A Two-Helix Minibinder on a Strand-and-Helix Surface of Phosphoglycerate Kinase

The surface covered here belongs to phosphoglycerate kinase; the sequence shown may be only one domain of it. The patch combines a strand, the loops beside it and a helix. The strand offers greasy side chains and exposed backbone, while the helix offers aromatic rings and charges of both signs. Structures and binding outcomes alike were computed with models, and nothing was measured.

Target sequence: MYVFASAKKPSKPVGFPPEEISEDLLVHYWRKHPDLHGWMEQLWRAKGGEGLFNCEPVVLTAEDLDHLEESIRSRRLPHTSGFFFGETDGSERSGDLAFVEKARWFLGQGLTVFYTSWW
Starting binder, 69 residues: MSAEERRRAHLRRLDRSFGRQQDEITRDFLLDLADARRNGGSGEDYREIFRRNAQAQRALAARYERFAQ

Co-folded model of the target and the binder:
């Protein structure tokens, strides 16, 4: 599970070919984060993504990060099957909020921020 | 099975260790940016901070893949 930043601007928020964007900077890596992956899939589908959410990029805008932060703080990340147990102690939430703040810095530099994962 | 249980326990310990490393990388990034803002850092100072984070993230991902085999 990866978030990258790029100086390139894709033509659309999902379904853009890899050559429209370059992964100049790795922003953040997760081995497993099923609730976050579920949130990213919902965003991807809302932006027109269809089929299997695997090897698919989704652009994260400042508004998307605001919604993600709200979902993290209110414990409304979607339940996701198949990755980890669903129970947390709150330390993951602190790390997730720190990721959001980091991602905002990359956006503030005029970079495109996007999420993708391989399975 | 005992082998499966040992594998799951290993992965949990690995995940906790790399979770702490990720938290440290991200904390250092945010502290470095706060310092750069406070001290009037240049655009190159910010870009260097971003590059350091990217390098640390790639190293973390590579360690995960090596140790999760």
């Amino acid at each position: 599970m990866y978030v990258f930043a790029s100086a390139k601007k894709p033509s659309k928020p999902v379904g853009f070919p890899p050559e429209e964007i370059s992964e100049d900077l790795l922003v953040h890596y997760w081995r497993k984060h099923p609730d976050l992956h579920g949130w990213m899939e919902q965003l991807w589908r809302a932006k027109g993504g269809e089929g299997l959410f695997n090897c698919e990029p989704v652009v994260l805008t400042a508004e998307d990060l605001d919604h993600l932060e709200e979902s993290i703080r209110s414990r409304r990340l979607p339940h996701t099957s198949g990755f980890f147990f669903g129970e947390t102690d709150g330390s993951e939430r602190s790390g997730d909020l720190a990721f959001v703040e980091k991602a905002r810095w990359f956006l503030g530099q005029g970079l495109t921020v996007f999420y993708t994962s391989w399975w | 099975m005992s082998a499966e249980e040992r594998r799951r326990a290993h992965l949990r310990r690995l995940d906790r260790s790399f979770g702490r490393q990720q938290d440290e990388i991200t904390r250092d990034f945010l502290l470095d940016l706060a310092d750069a803002r406070r001290n009037g850092g240049s655009g190159e100072d910010y870009r260097e901070i971003f590059r350091r984070n990217a390098q640390a993230q790639r190293a973390l991902a590579a360690r995960y893949e090596r140790f999760a085999q």

Two binder helices met this surface in the starting model. On helix 1, D15 formed a salt bridge with the target's R31, Q22 hydrogen-bonded to its H28, and F29, L30 and L33 packed along its helix between A98 and F106. On helix 2, F50 packed on the target's W105 and F106, while N53 and Q57 hydrogen-bonded to the backbone of its strand. Each round altered the working design, the best so far, and changes were kept only if predicted to improve on it.

1. The first round combined E48R and E65A, both on helix 2. Under this variant, interaction with the target was predicted to be strongly disfavoured, so the working design stayed as it was. E48 had made no steady contact and E65 had only grazed the target's Y2. The variant's interface could not be placed reliably, and contacts this slight do not explain so large a fall.

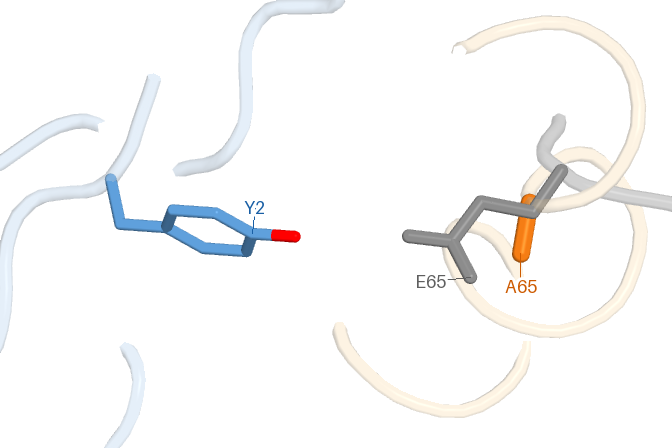
E65A, with the old side chain gray, the new one orange and the target's Y2 blue, the variant laid onto the earlier design's pose. Each close-up shows one of several predicted models, with close polar atoms joined by dashes; the description keeps to bonds found in a majority of the models.

2. Next came D15I on helix 1 with Y46F and A54M on helix 2. As far as binding the target goes, the set was predicted to be heavily detrimental, and it was dropped. D15 had held its salt bridge with the target's R31, Y46 had touched W105 lightly, and A54 had packed on L25 and L26. The model gave no dependable pose in exchange. Uncharged isoleucine cannot form that salt bridge, which probably contributed.

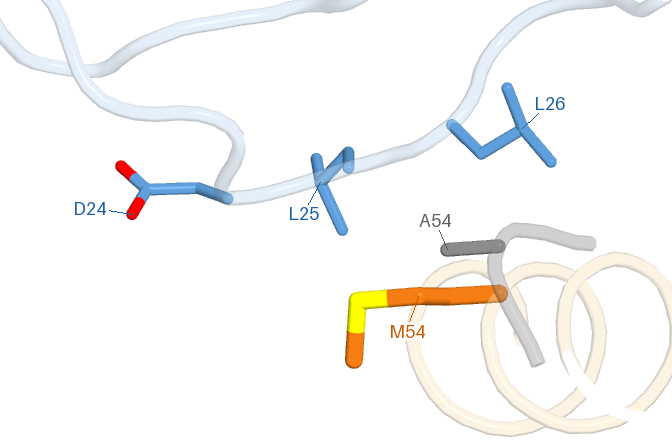
A54M beside the target's D24, L25 and L26.

3. This round paired R51E with Q57Y on helix 2. Scoring the pair suggested much poorer binding to the target, and the working design was unchanged. R51 had barely reached the target's L25. Q57 had packed on L26, V27 and H28 and hydrogen-bonded to the backbone of Y29; with tyrosine, no arrangement was predicted with confidence. Tyrosine lacks glutamine's amide and is bulkier, a likely handicap here.

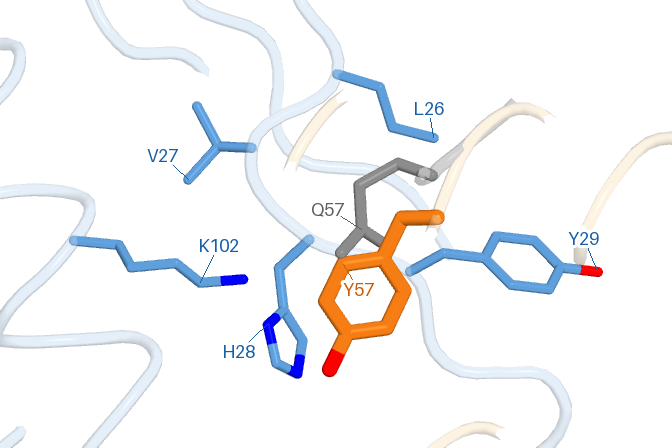
Q57Y beside the target's L26, V27, H28, Y29 and K102.

4. L30Y on helix 1 was joined by Q57Y and Y64I on helix 2. The sequence containing them was predicted to bind the target far more loosely and was not kept. L30 had packed on the target's A98 and E101, Q57 had held the strand as before, and Y64 had packed on R31. None of the replacements could be positioned with confidence. Tyrosine's extra bulk may have been hard to fit at position 30, but the three effects cannot be separated.

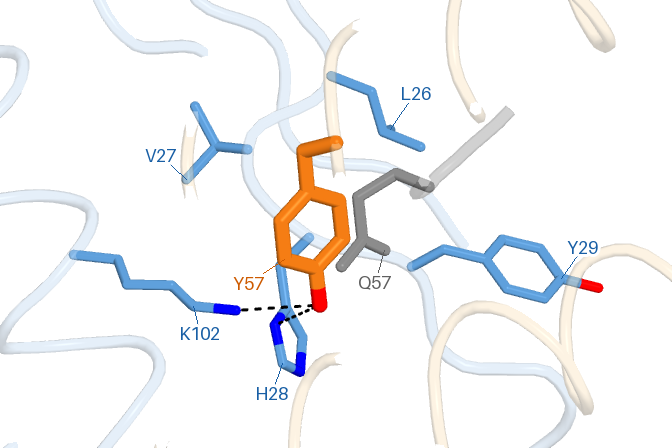
Q57Y beside the target's L26, V27, H28, Y29 and K102.

5. L33A on helix 1 was combined with Q57N on helix 2. By prediction, the pair rendered the binder far less potent at binding the target, and it was set aside. A33 still packed on the target's W105. N57 hydrogen-bonded to the backbone of L26 and V27 but lost Q57's bond to that of Y29, while the neighbouring N53 lost its own backbone bonds to L26 and V27. Asparagine has the same amide on a shorter side chain, so reach may matter here.

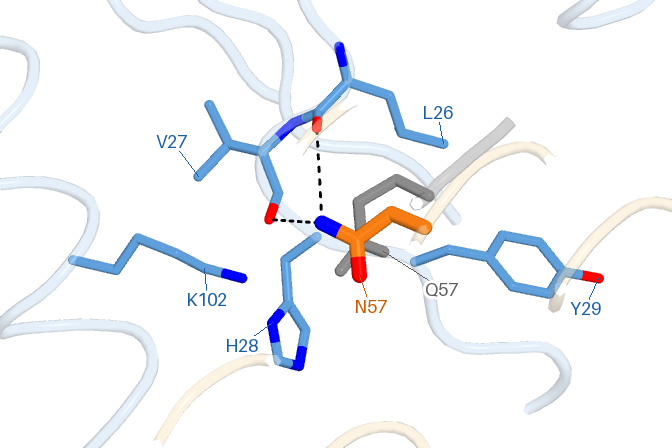
Q57N beside the target's L26, V27, H28, Y29 and K102.

6. R51S and A54L were both made on helix 2. With them, binding was predicted to weaken greatly, and the working design stood. R51 had only brushed the target's L25, whereas A54 had packed on L25 and L26. The new interface was left unresolved. Leucine is much larger than alanine and may have crowded this contact.

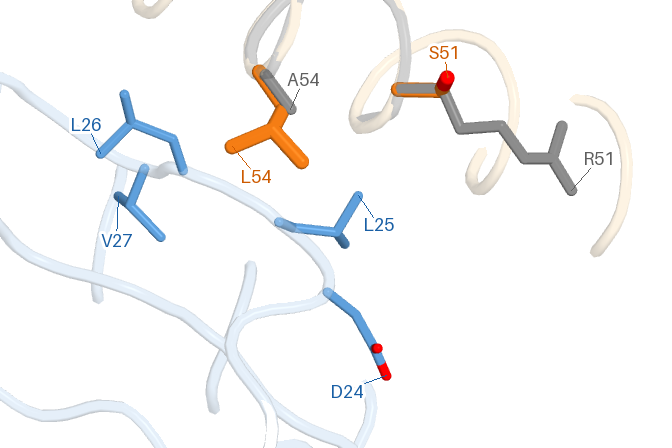
A54L and R51S beside the target's D24, L25, L26 and V27, the variant laid onto the earlier design's pose.

7. L30Y and R37G on helix 1 accompanied F50I on helix 2. Under this variant, interaction with the target was predicted to be strongly disfavoured, and nothing was carried forward. L30 had packed on the target's A98 and E101, R37 had touched W105 faintly, and F50 had packed on W105, F106 and Q109. No credible pose replaced these contacts. Isoleucine has no ring to set against the target's aromatic pair, a plausible part of the loss.

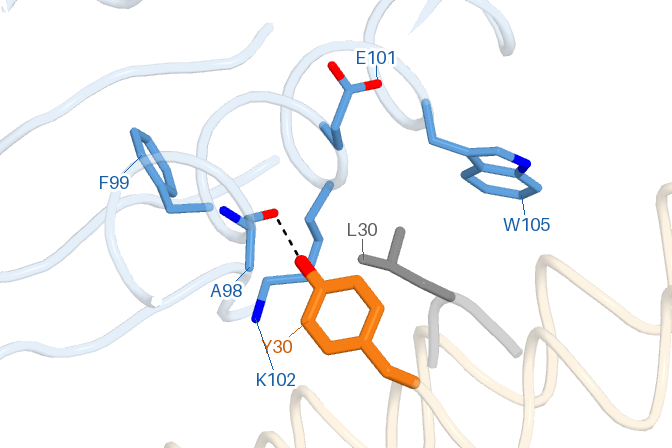
L30Y beside the target's A98, F99, E101, K102 and W105.

8. R37W on helix 1 was tried with N53Y and Q57F on helix 2. As far as binding the target goes, the three were predicted to be severely detrimental together, and they were discarded. N53 had hydrogen-bonded to the backbone of the target's L26 and V27 and to K102, beside Q57's bond to the backbone of Y29; R37 had made only light contact with W105. The variant's pose was uncertain. Both helix 2 changes removed an amide, which may have cost polar contacts.

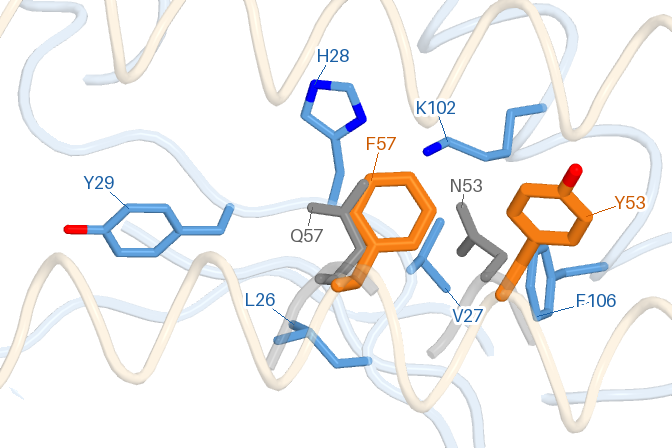
N53Y and Q57F beside the target's L26, V27, H28, Y29, K102 and F106, the variant laid onto the earlier design's pose.

9. F29I and L30F on helix 1 were combined with F50I on helix 2. Scoring the set suggested much poorer binding to the target, so the working design remained. F29 had packed on the target's K102, W105 and F106, L30 on A98 and E101, and F50 on W105, F106 and Q109. The model settled on no clear replacement. Two aromatic rings were lost beside the target's own, which may have weakened the packing.

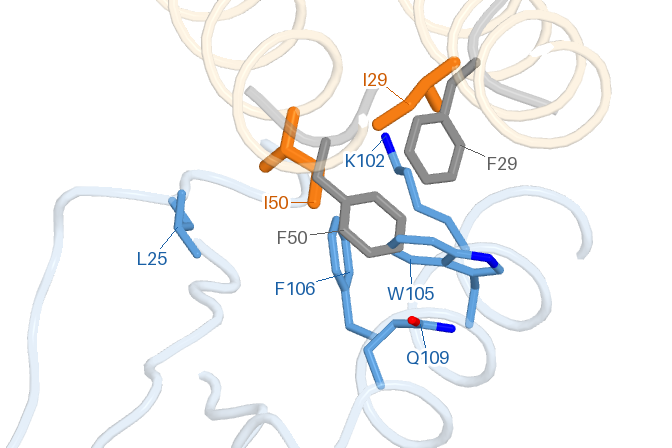
F50I and F29I beside the target's L25, K102, W105, F106 and Q109.

10. D23E on helix 1 was made with E48R and R51E on helix 2. The sequence containing them was predicted to bind the target more tightly, and it became the working design. The changed residues themselves did little: E23 grazed the target's S91 where D23 had grazed G95, R48 still made no steady contact, and E51 barely met I21 and L25. Nearby, Y46, R47 and F50 all gained packing on the target's F16, while N53 lost its bond to the backbone of L26. The packing on F16 may explain the gain, but no single change can be credited.

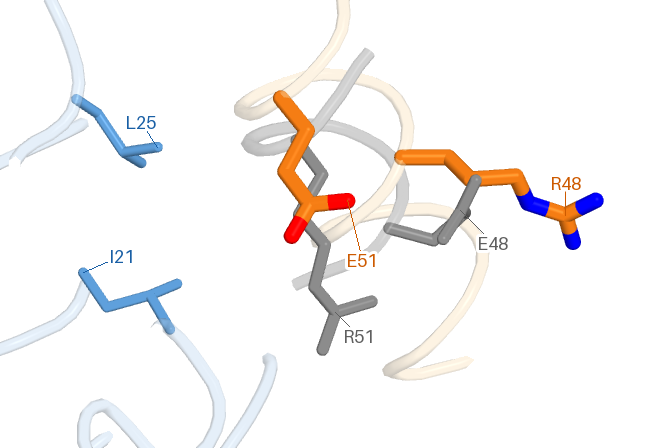
R51E and E48R beside the target's I21 and L25.

11. Q57Y, A61G and Y64R were placed together on helix 2 of the new working design. By prediction, they rendered the binder far less potent at binding the target, and they were rejected. Q57 had held the target's strand, A61 had packed on Y29, and Y64 had packed on R31. The altered interface could not be modelled with assurance. Arginine at position 64 would bring like charge towards the target's R31, a possible penalty.

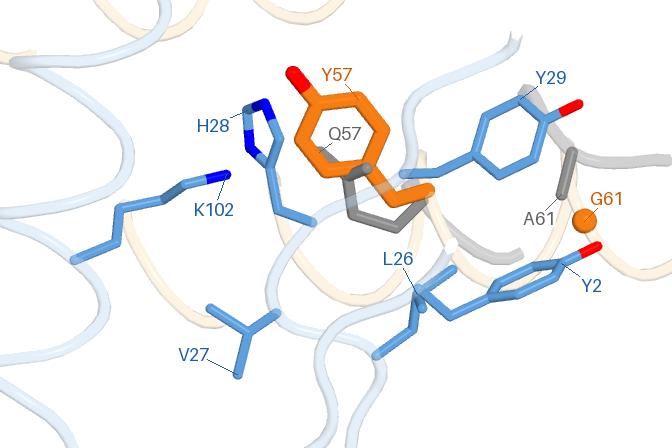
Q57Y and A61G beside the target's Y2, L26, V27, H28, Y29 and K102.

12. F29E on helix 1 was paired with E65L on helix 2. With these changes, binding was predicted to weaken greatly, and the working design was retained. F29 had packed on the target's K102, W105 and F106, and E65 had by now formed a hydrogen bond to Y2. Neither replacement had a trustworthy position. Charged glutamate is a poor substitute for a ring against W105 and F106, even with K102 nearby.

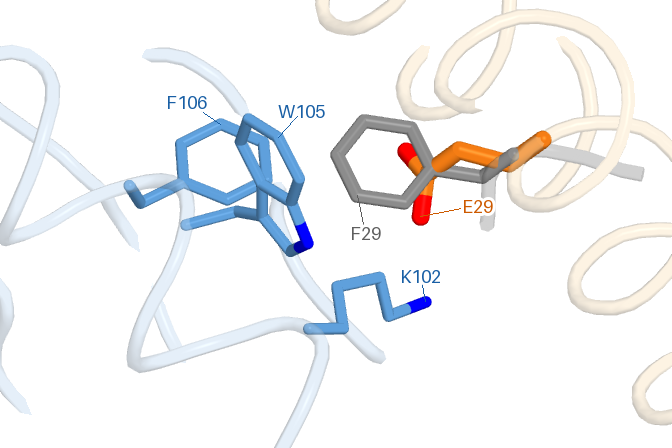
F29E beside the target's K102, W105 and F106, the variant laid onto the earlier design's pose.

13. R37K on helix 1 met R47L on helix 2. Under this variant, interaction with the target was predicted to be strongly disfavoured, and the pair was abandoned. R37 had packed on the target's W105 and R47 on F16. The new placements were doubtful. Lysine keeps the positive charge and leucine can pack on an aromatic ring, so the contacts do not account for the size of the loss.

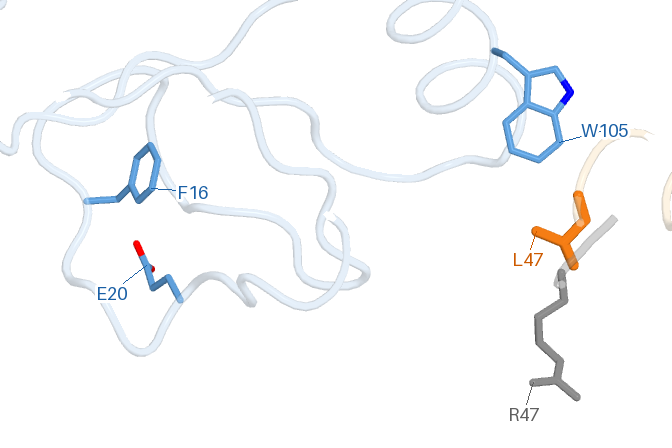
R47L beside the target's F16, E20 and W105.

14. L30E on helix 1 was combined with R47W and E51V on helix 2. As far as binding the target goes, the set was predicted to be heavily detrimental, and it went no further. L30 had packed on the target's E101 and K102, R47 on F16, and E51 had hardly touched I21 and L25. No firm pose emerged. Glutamate at position 30 may repel E101, although K102 could offset this.

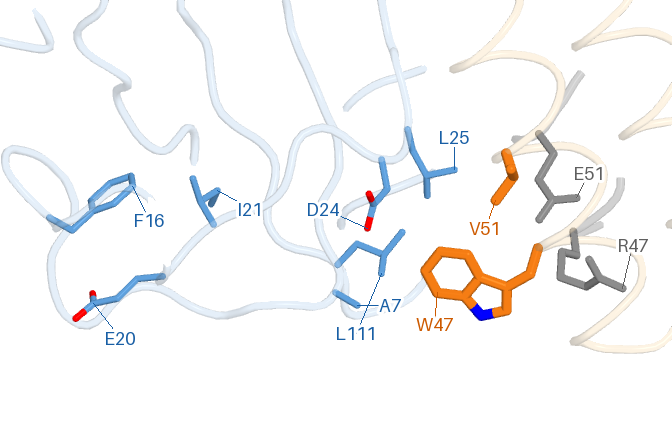
R47W and E51V beside the target's A7, F16, E20, I21, D24, L25 and L111.

15. E24L on helix 1 was made with E65A on helix 2. Scoring the pair suggested better binding to the target, and it became the working design. Position 24 made no steady contact before or after. A65 packed on the target's Y29, replacing E65's hydrogen bond to Y2. The whole pose shifted: R37 gained a salt bridge with E101, R47 packed on W105, and F50 added K102, while Q22 lost its packing on H28 and T26 its contacts with A98 and K102. The new pairing of opposite charges may have helped, though the two changes were not tested apart.

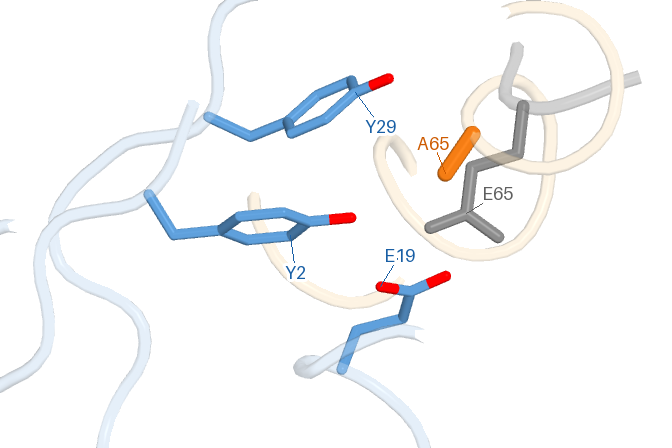
E65A beside the target's Y2, E19 and Y29.

16. F18Y on helix 1 was joined by N53Q and A54V on helix 2. The sequence containing them was predicted to bind the target far more loosely, so the working design held. F18 had packed on the target's Y29, W30 and R31, N53 had packed on and hydrogen-bonded to K102, and A54 had packed on L25. The model could not settle the variant's interface. Each new side chain is somewhat larger than the old one, so crowding is a reasonable suspicion.

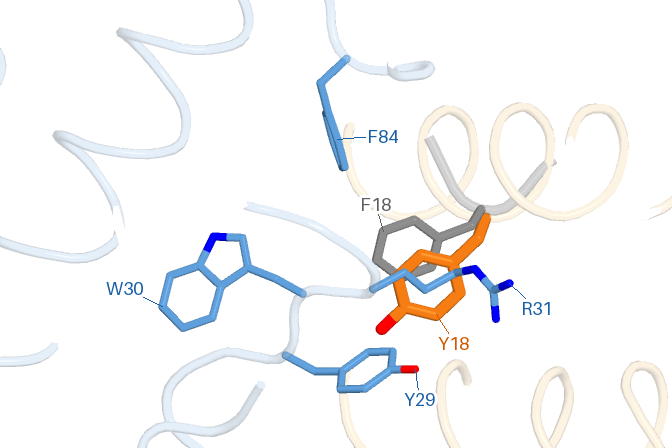
F18Y beside the target's Y29, W30, R31 and F84, the variant laid onto the earlier design's pose.

17. R47L and F50L were both made on helix 2. By prediction, they rendered the binder far less potent at binding the target, and they were not kept. L47 lost R47's packing on the target's W105; L50 still packed on W105 and F106 but no longer on K102. The pose shifted, bringing Q22 onto H28 and E23 to S94, yet F18 lost W30, R37 lost its salt bridge with E101, and N53 lost its packing on K102. Leucine supplies neither arginine's charge nor phenylalanine's ring, which may underlie the decline.

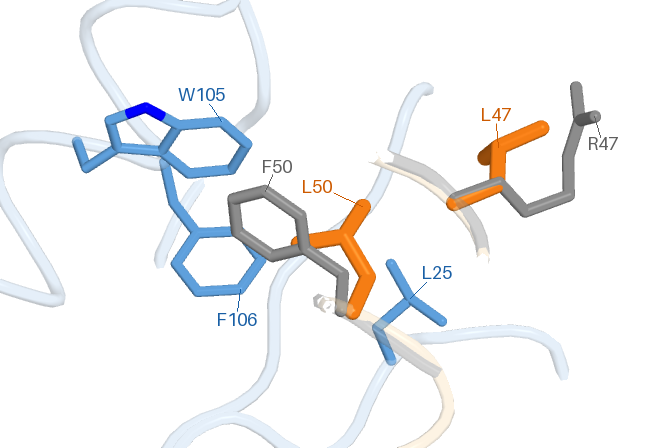
F50L and R47L beside the target's L25, W105 and F106, the old binder laid onto the new pose.

18. F18M on helix 1 was combined with N53Y and A61K on helix 2. With them, binding was predicted to weaken greatly, and the working design was left as it stood. F18 had packed on the target's Y29, W30 and R31, N53 had engaged K102, and A61 had packed on E19 and Y29. The replacements could not be located convincingly. Methionine lacks the ring that lay against Y29 and W30, one possible cause among three.

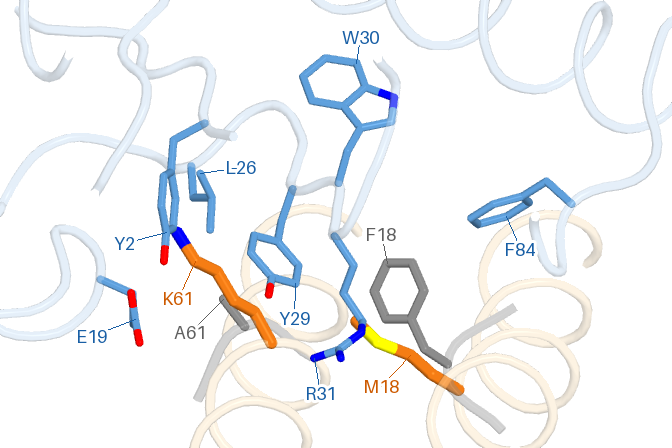
F18M and A61K beside the target's Y2, E19, L26, Y29, W30, R31 and F84, the variant laid onto the earlier design's pose.

The best design overall was the one reached in round 15, carrying D23E, E24L, E48R, R51E and E65A. It was predicted to bind far better than the starting design, through a confidently modelled interface.

Final binder: MSAEERRRAHLRRLDRSFGRQQELITRDFLLDLADARRNGGSGEDYRRIFERNAQAQRALAARYARFAQ

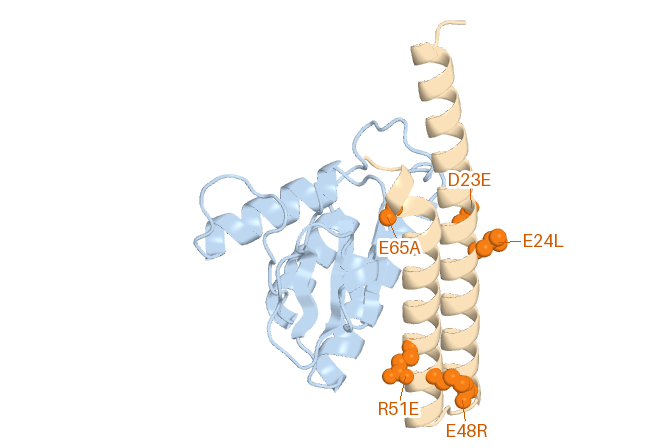
The whole final complex, target pale blue and binder pale orange, with side chains that differ from the start as orange spheres.

What this target wants, so far as the predictions show, is a binder that suits both its strand and its helix. Along the strand, they favor glutamine at position 57, whose amide bonds to the backbone of the target's Y29; tyrosine, phenylalanine and asparagine all appeared in losing sets. They favor small alanines at 54 and 61, where larger side chains, and glycine at 61, fared poorly. Beside R31, they favor an acid at 15, phenylalanine at 18 and tyrosine at 64.

Facing the target's helix, the predictions favor phenylalanine at 29 and 50, leucine at 30 and 33, asparagine at 53 near K102, and arginine at 37, which can pair with E101. Arginine at 47 also outlasted leucine and tryptophan. The patterns to avoid are aliphatic or acidic replacements for the rings, aromatic or acidic ones for L30, and bulk beside the strand.

These lessons keep their doubt, because every round changed several residues at once. E48R, R51E and E65A each appeared in both a losing and a winning set, so at the edge of the interface a change is best judged together with its partners.